The target is a NIPSNAP family containing protein from Halopseudomonas, or possibly one domain of it. The site lies where helices meet strands, and it mixes aliphatic and aromatic side chains with several charged ones. The binder is a nanobody, numbered sequentially rather than by an antibody scheme. All structures and changes in binding here come from computation, not experiment.

Target sequence: MITCHVKYVIDPYQLAAFERYSRQWIGIVGRMGGVHHGYFLPSEGANNVAYCLFSFPSLADYERYRQQAAEDAECVRLVEEATALKFIVSYERSFVRPVLESL

Starting nanobody: QVQLQESGGGSVQAGGSLRLSCVASGSILSLYDVDWYRQAPGKQRELVAGISDRGRTNYGDFVKGRFTISRDNAKNTVYLQMDSLKPEDTAVYYCAASLDFMGDGPLRYWGHGTQVTVSS

Modelled complex:
């Protein structure tokens, strides 16, 4: 199992738009064979940094998810909206090995 | 799904002109970087011209001022004006649109191509 960790720098005046975007991606990852561990938005500290974590069985499964997302109408609409509104300023993606409690 | 359709190809004599069009369905093309590529039989696909979502243009070295890329957002269309055509410009011309998936990486979509034939 491999976990995708994404750090987002977001527009702090558009947190509501980022939250709406995030809720939809949780569902998308699930229906494309992944497990989403959630988005984490600003609470205390920096007001413009968010994170998400989601997992696939392998990097090959992650790459299949990316290809499937590119052809998915819901994903394209979400990315077009994010591009138009510019609420994601930048991102950093990394892949990590999870240590998760079973049960 | 993003679908691109090229049109405006055909046969023309050397020194002539053609105007290619690229129209998108299922998407807002003004959000995309759009490129024209060409491929002659037995050759690799090569960049002809590009226009960014902000209107910045670039051209392949072989163009030498003969071609102009432009965008009409009201018509959801990108054009390639090709002037002073040469027989070596004979190829299938493809439209490609690119969008950066924020946090998920860049994606590119291709049209089916339109034939341009330049006879001497």
């Amino acid at each position: 199992m491999i976990t995708c960790h994404v750090k987002y720098v977001i527009d702090p005046y558009q947190l509501a738009a980022f939250e709406r975007y995030s809720r939809q991606w949780i569902g998308i990852v699930g229906r494309m064979g992944g497990v989403h561990h959630g988005y984490f938005l600003p609470s205390e500290g920096a007001n413009n940094v968010a994170y998400c974590l989601f997992s696939f069985p392998s990097l090959a499964d992650y790459e299949r998810y990316r290809q499937q997302a590119a052809e998915d109408a819901e994903c394209v609409r979400l990315v077009e909206e994010a591009t138009a509104l510019k609420f994601i300023v930048s991102y950093e993606r990394s892949f990590v090995r999870p240590v998760l409690e079973s049960l | 799904q993003v679908q691109l359709q090229e049109s405006g190809g055909g046969s023309v004599q050397a020194g002539g002109s053609l105007r290619l069009s690229c129209v998108a369905s299922g998407s807002i093309l003004s959000l995309y970087d759009v490129d024209w590529y060409r491929q002659a039989p037995g050759k690799q696909r090569e960049l002809v011209a590009g226009i960014s979502d902000r209107g910045r243009t670039n051209y392949g070295d072989f163009v030498k001022g003969r071609f102009t890329i432009s965008r009409d957002n009201a018509k959801n269309t990108v054009y390639l004006q090709m002037d002073s055509l040469k027989p070596e410009d004979t190829a299938v011309y493809y439209c490609a649109a690119s969008l950066d998936f924020m946090g998920d990486g860049p994606l590119r979509y291709w049209g089916h191509g339109t034939q341009v034939t330049v006879s001497s």

At the start, the binder's CDR3 makes most of the contacts. Its L99, F101, M102 and L107 rest on the target's A69, A70, V79, T83 and I88, while its backbone hydrogen-bonds to the target's R66 and R93. In CDR1, L31 and Y32 meet the target's E80. This is the first baseline, the design that each new one is built on and compared with until another overtakes it. Mutated positions always belong to the binder.

The first design, D100S in CDR3, scores below the baseline. The aspartate only grazes the target's V79, T83 and Y91, yet with serine the complex cannot be placed reliably. Such light contacts do not explain the loss, though the carboxylate may help shape the loop.

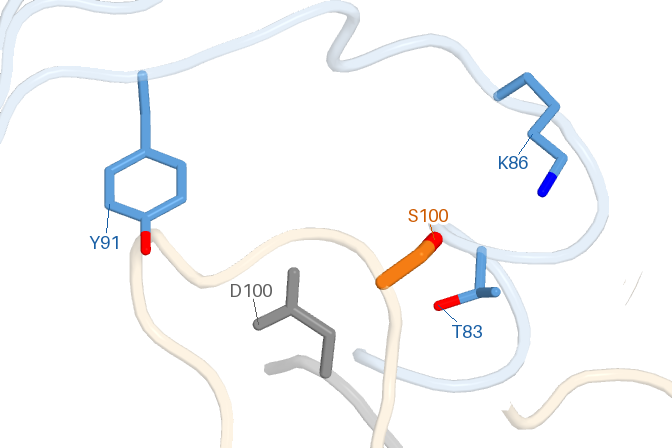
D100S near the target's T83, K86 and Y91, with the old side chain gray, the new one orange and target residues blue. The close-ups each come from a single predicted structure, whose polar contacts are dashed; the text goes by what most predictions agree on, which may be fewer bonds.

Pairing D104N with G105F in CDR3 is predicted to be harmless but no help. The asparagine keeps the backbone hydrogen bond to the target's R66 and adds bonds to Y91 and R93, while the phenylalanine lies against A69, A70 and V79. The pose shifts, however, and the binder's L99 leaves V79. The gains seem to be offset by the rearrangement, and the baseline stays.

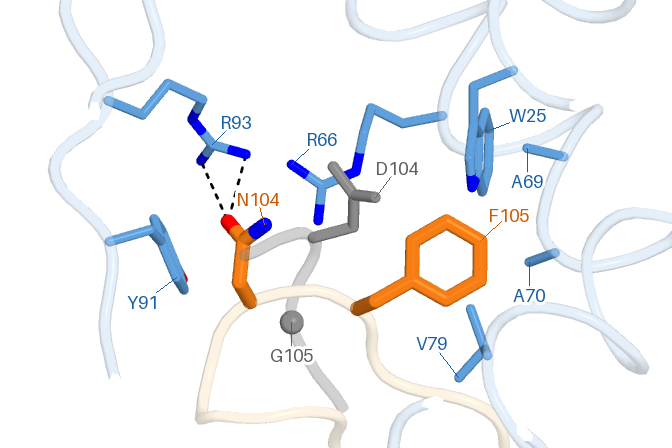
D104N and G105F with the target's R66, A69, A70, V79, Y91 and R93, the old binder superposed on the new pose.

With L99Y, the modelled interface deteriorates sharply. The leucine sits against V79 and T83 on a target helix, and the tyrosine variant has no dependable binding mode. A larger, rigid ring may not fit there.

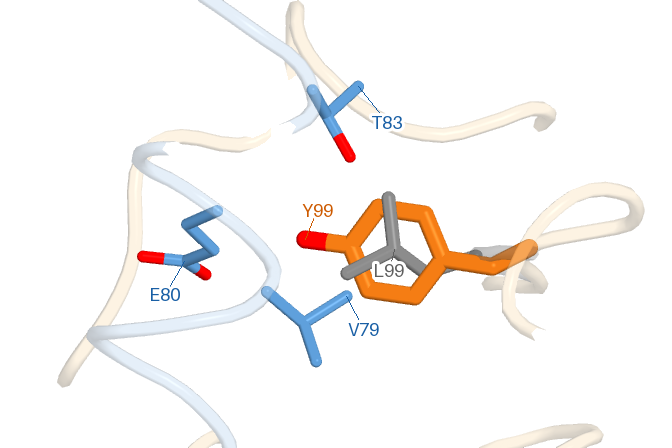
L99Y beside the target's V79, E80 and T83, the variant superposed on the earlier pose.

L99F is also inferior by the score, though less severely, and its pose is again uncertain. Since phenylalanine lacks the hydroxyl, the ring itself is probably part of the trouble. The surface of V79 and T83 appears to suit a branched aliphatic chain.

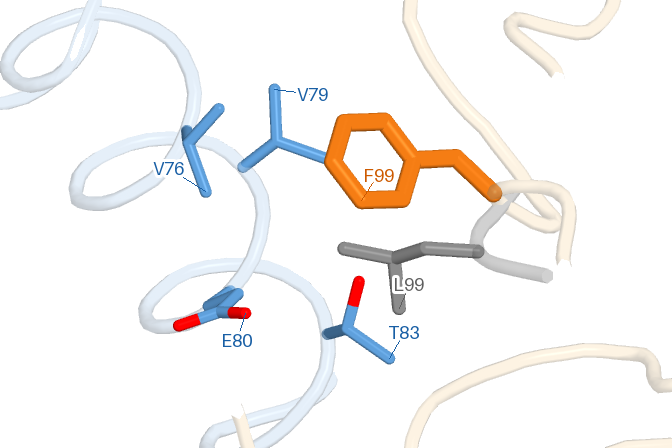
L99F beside the target's V76, V79, E80 and T83.

Y32P in CDR1 together with G103A in CDR3 makes predicted binding much weaker, and no trustworthy pose emerges. Proline cannot supply the tyrosine's hydrogen bond to the target's E80. Alanine restricts the backbone where the glycine bonds to R93. Either could be responsible.

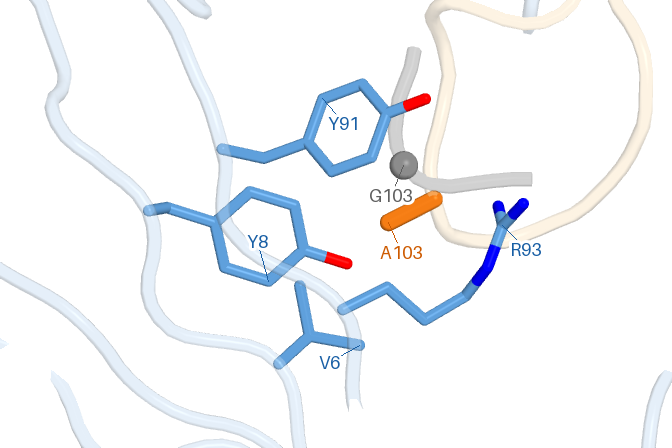
G103A near the target's V6, Y8, Y91 and R93.

The CDR3 pair D104P and L107I scores far above the baseline. Where the aspartate offered just a backbone hydrogen bond to the target's R66, the proline keeps that bond, adds one to Y62 and nestles against W25, Y65 and R66. The isoleucine touches A70, as the leucine did. Elsewhere, the binder's V2 reaches V76 and its I28 engages E80.

The contacts point to the proline, whose compact nonpolar ring suits aromatic neighbours and may stiffen the loop, but the mutations are not tested separately. Both are carried forward as the new baseline.

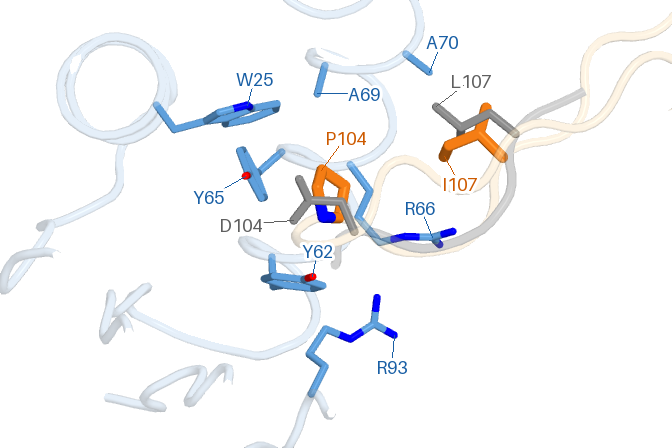
D104P and L107I among the target's W25, Y62, Y65, R66, A69, A70 and R93.

Combining Y32F in CDR1 with Y109L in CDR3 is predicted to be very harmful. Each removes a hydroxyl from a hydrogen-bonding tyrosine: Y32 bonds to the target's E80, and Y109 to the backbone of A70. The variant cannot be docked with any certainty. These bonds may anchor the binder, although their separate worth is unknown.

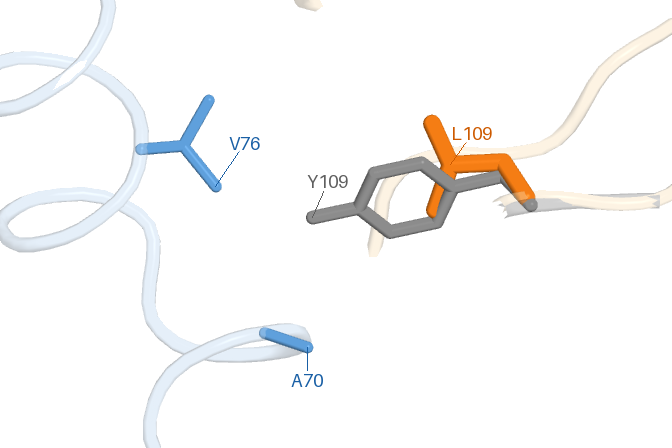
Y109L near the target's A70 and V76, the variant superposed on the earlier pose.

A design with Y32D and L99W falls far below the baseline, again without a reliable pose. The aspartate would put a negative charge near the target's E80, in place of a hydrogen-bond donor. The tryptophan brings still more bulk to V79 and T83, where smaller rings already fared poorly. Both are plausible causes.

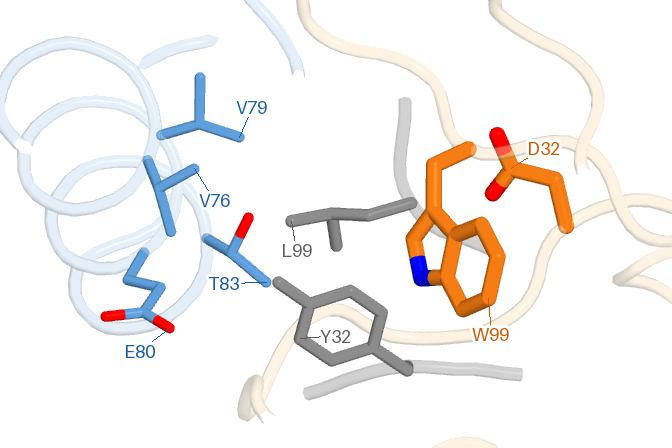
L99W and Y32D beside the target's V76, V79, E80 and T83.

I28D in CDR1 leaves predicted binding essentially unchanged. The isoleucine's packing against the target's E80 disappears, but the backbone hydrogen bond to it survives. That packing seems to be worth little, and the baseline keeps its isoleucine.

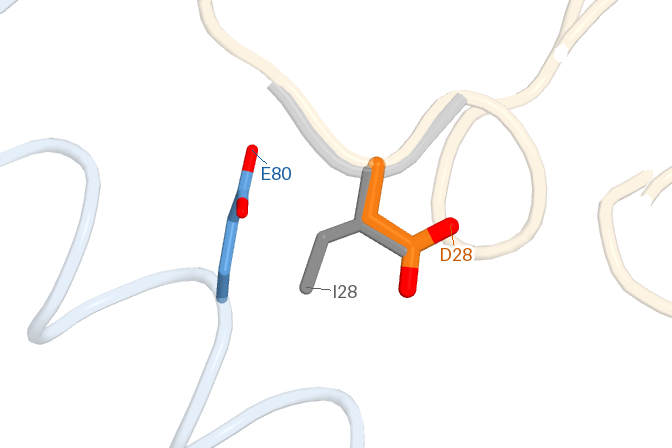
I28D next to the target's E80.

With M102D in CDR3, the modelled interface improves. The methionine lay against the target's I88 and Y91. The aspartate stays by Y91 but now touches Y8 and Y21 and hydrogen-bonds to both. Tyrosine hydroxyls are good donors for a carboxylate, so this aromatic corner probably rewards a polar partner. The binder's I28 loses its packing against E80, and D102 joins the baseline.

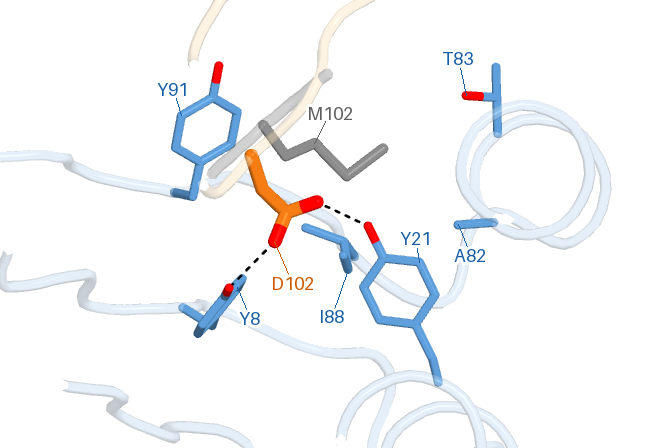
M102D among the target's Y8, Y21, A82, T83, I88 and Y91.

P104F is far inferior by the score. The phenylalanine touches the same target residues as the proline: W25, Y65, R66 and A69. But the backbone bond to Y62 gives way to one with R93, and the binder's P106 loses its backbone bond to R66. This suggests that proline's value lies in the loop geometry as well as in the surface it covers.

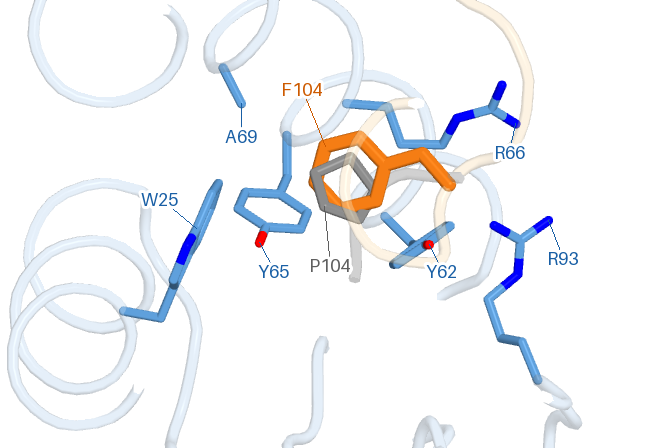
P104F among the target's W25, Y62, Y65, R66, A69 and R93.

Predicted binding is much weaker for G105A, whose placement is uncertain. The glycine only skims the target's Y62, R66, Y91 and R93, so little direct contact is at stake. The loop built around P104 may need glycine's small size or backbone freedom. Phenylalanine was tolerated here earlier, but beside N104 and in a shifted pose.

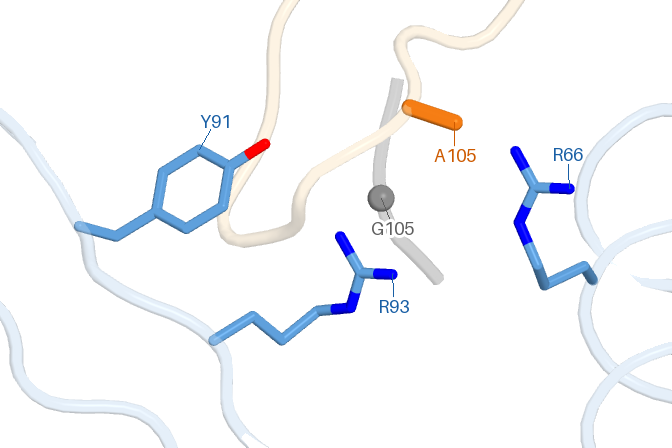
G105A near the target's R66, Y91 and R93, the variant superposed on the earlier pose.

When D100T is combined with Y109N, the modelled interface deteriorates badly and no convincing pose remains. In this baseline, D100 hydrogen-bonds to the target's Y91, while Y109 lies against A70 and bonds to its backbone. Both replacements are polar, but threonine lacks the charge and asparagine the reach. Their effects cannot be separated.

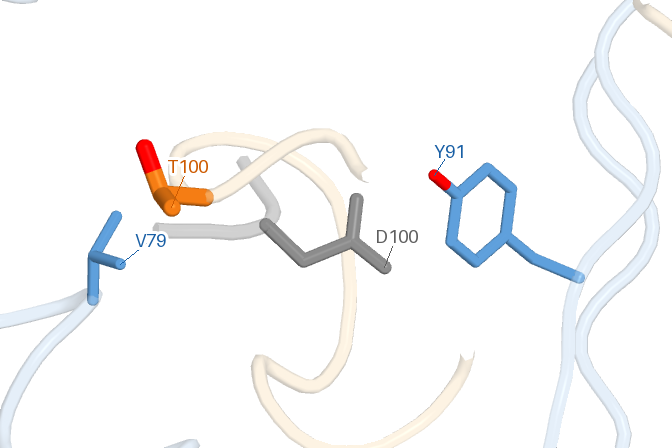
D100T near the target's V79 and Y91.

P104G with Y109M scores far below the baseline. The glycine retains the backbone bond to the target's R66 but gives up the bond to Y62 and all of the proline's packing. The methionine finds no lasting contact in place of the tyrosine's hold on A70. The binder's V2 and F101 also come away from V76, and new contacts with E80 and W25 apparently fail to compensate.

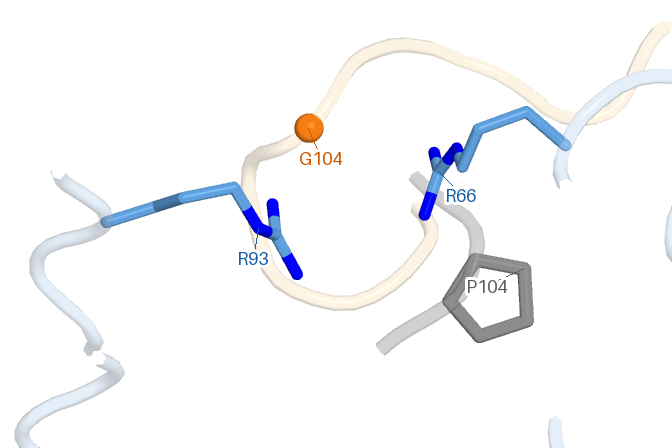
P104G near the target's R66 and R93, the old binder superposed on the new pose.

The mutation I28Y is predicted to be harmful. The isoleucine by now only brushes the target's E80, and the tyrosine makes no consistent contact. The binder's S27 and L99 pick up E80, but its V2 loses V76 and its Y109 no longer lies against A70. Since aspartate was tolerated at this position, the cost may come from the bulky ring displacing its neighbours.

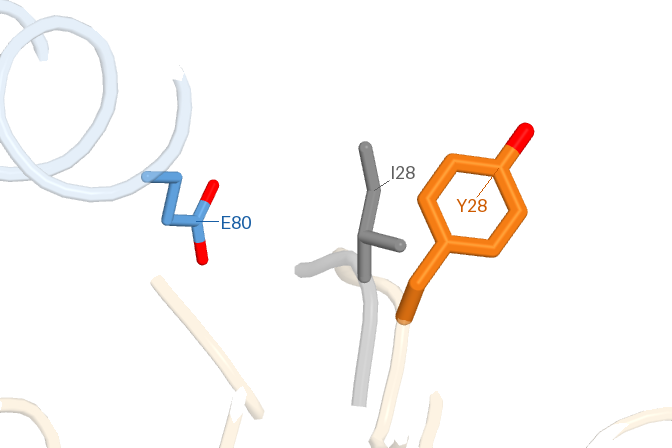
I28Y next to the target's E80.

L31R in CDR1 with F101Y in CDR3 gives much weaker predicted binding. The arginine touches the target's E80, T83 and A84 just as the leucine did, with no salt bridge to E80. The tyrosine keeps C75 and V79 but trades A70 and V76 for W25, and its backbone bond moves from Y91 to R93. A hydroxyl may be unwelcome in this nonpolar patch, though the arginine could share the blame.

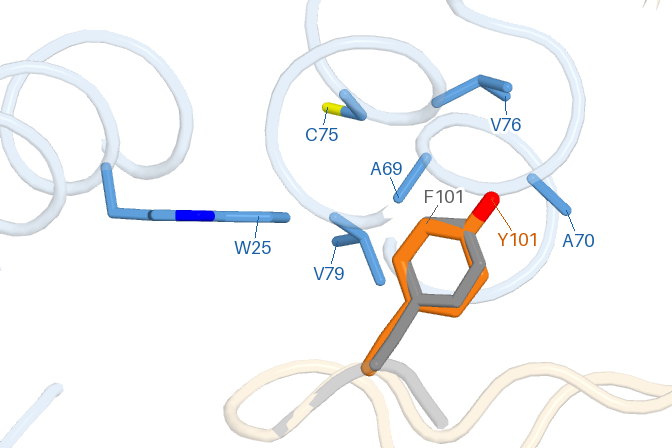
F101Y among the target's W25, A69, A70, C75, V76 and V79.

The best design therefore carries M102D, D104P and L107I. It scores far above the starting nanobody, and its interface is predicted with confidence.

Final sequence: QVQLQESGGGSVQAGGSLRLSCVASGSILSLYDVDWYRQAPGKQRELVAGISDRGRTNYGDFVKGRFTISRDNAKNTVYLQMDSLKPEDTAVYYCAASLDFDGPGPIRYWGHGTQVTVSS

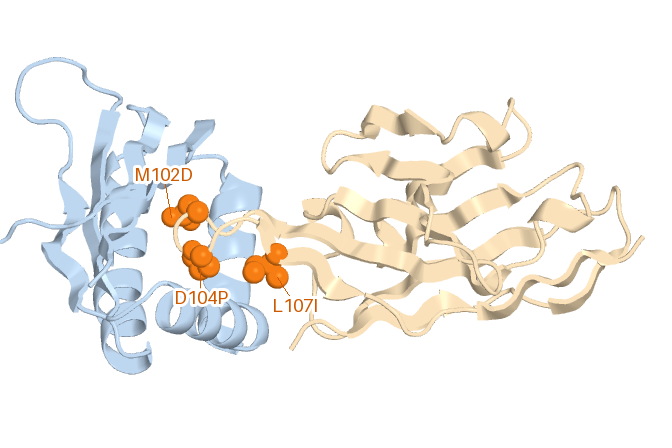
The final complex, with the target pale blue, the binder pale orange and side chains that differ from the start as orange spheres.

The predictions favor a binder whose CDR3 combines close nonpolar fit with well-placed hydrogen bonds. They prefer proline at 104, against the target's W25, Y65, R66 and A69, with backbone bonds to Y62 and R66 and a glycine following at 105. At 102 they favor aspartate, bonded to the target's Y8 and Y21, and at 100 another aspartate, bonded to Y91. Along the helices, leucine at 99 suits V79 and T83, while F101 covers A70, C75, V76 and V79, and I107 rests on A70.

The tyrosines at 32 and 109, bonded to the target's E80 and the backbone of A70, look worth keeping, although they, like L31, F101 and G103, were changed only in pairs. The predictions argue against aromatic rings at 28, 99 and 104, serine at 100, and alanine at 105 after the proline. Added bulk or extra contacts offer little modelled benefit when they disturb the way the loop sits.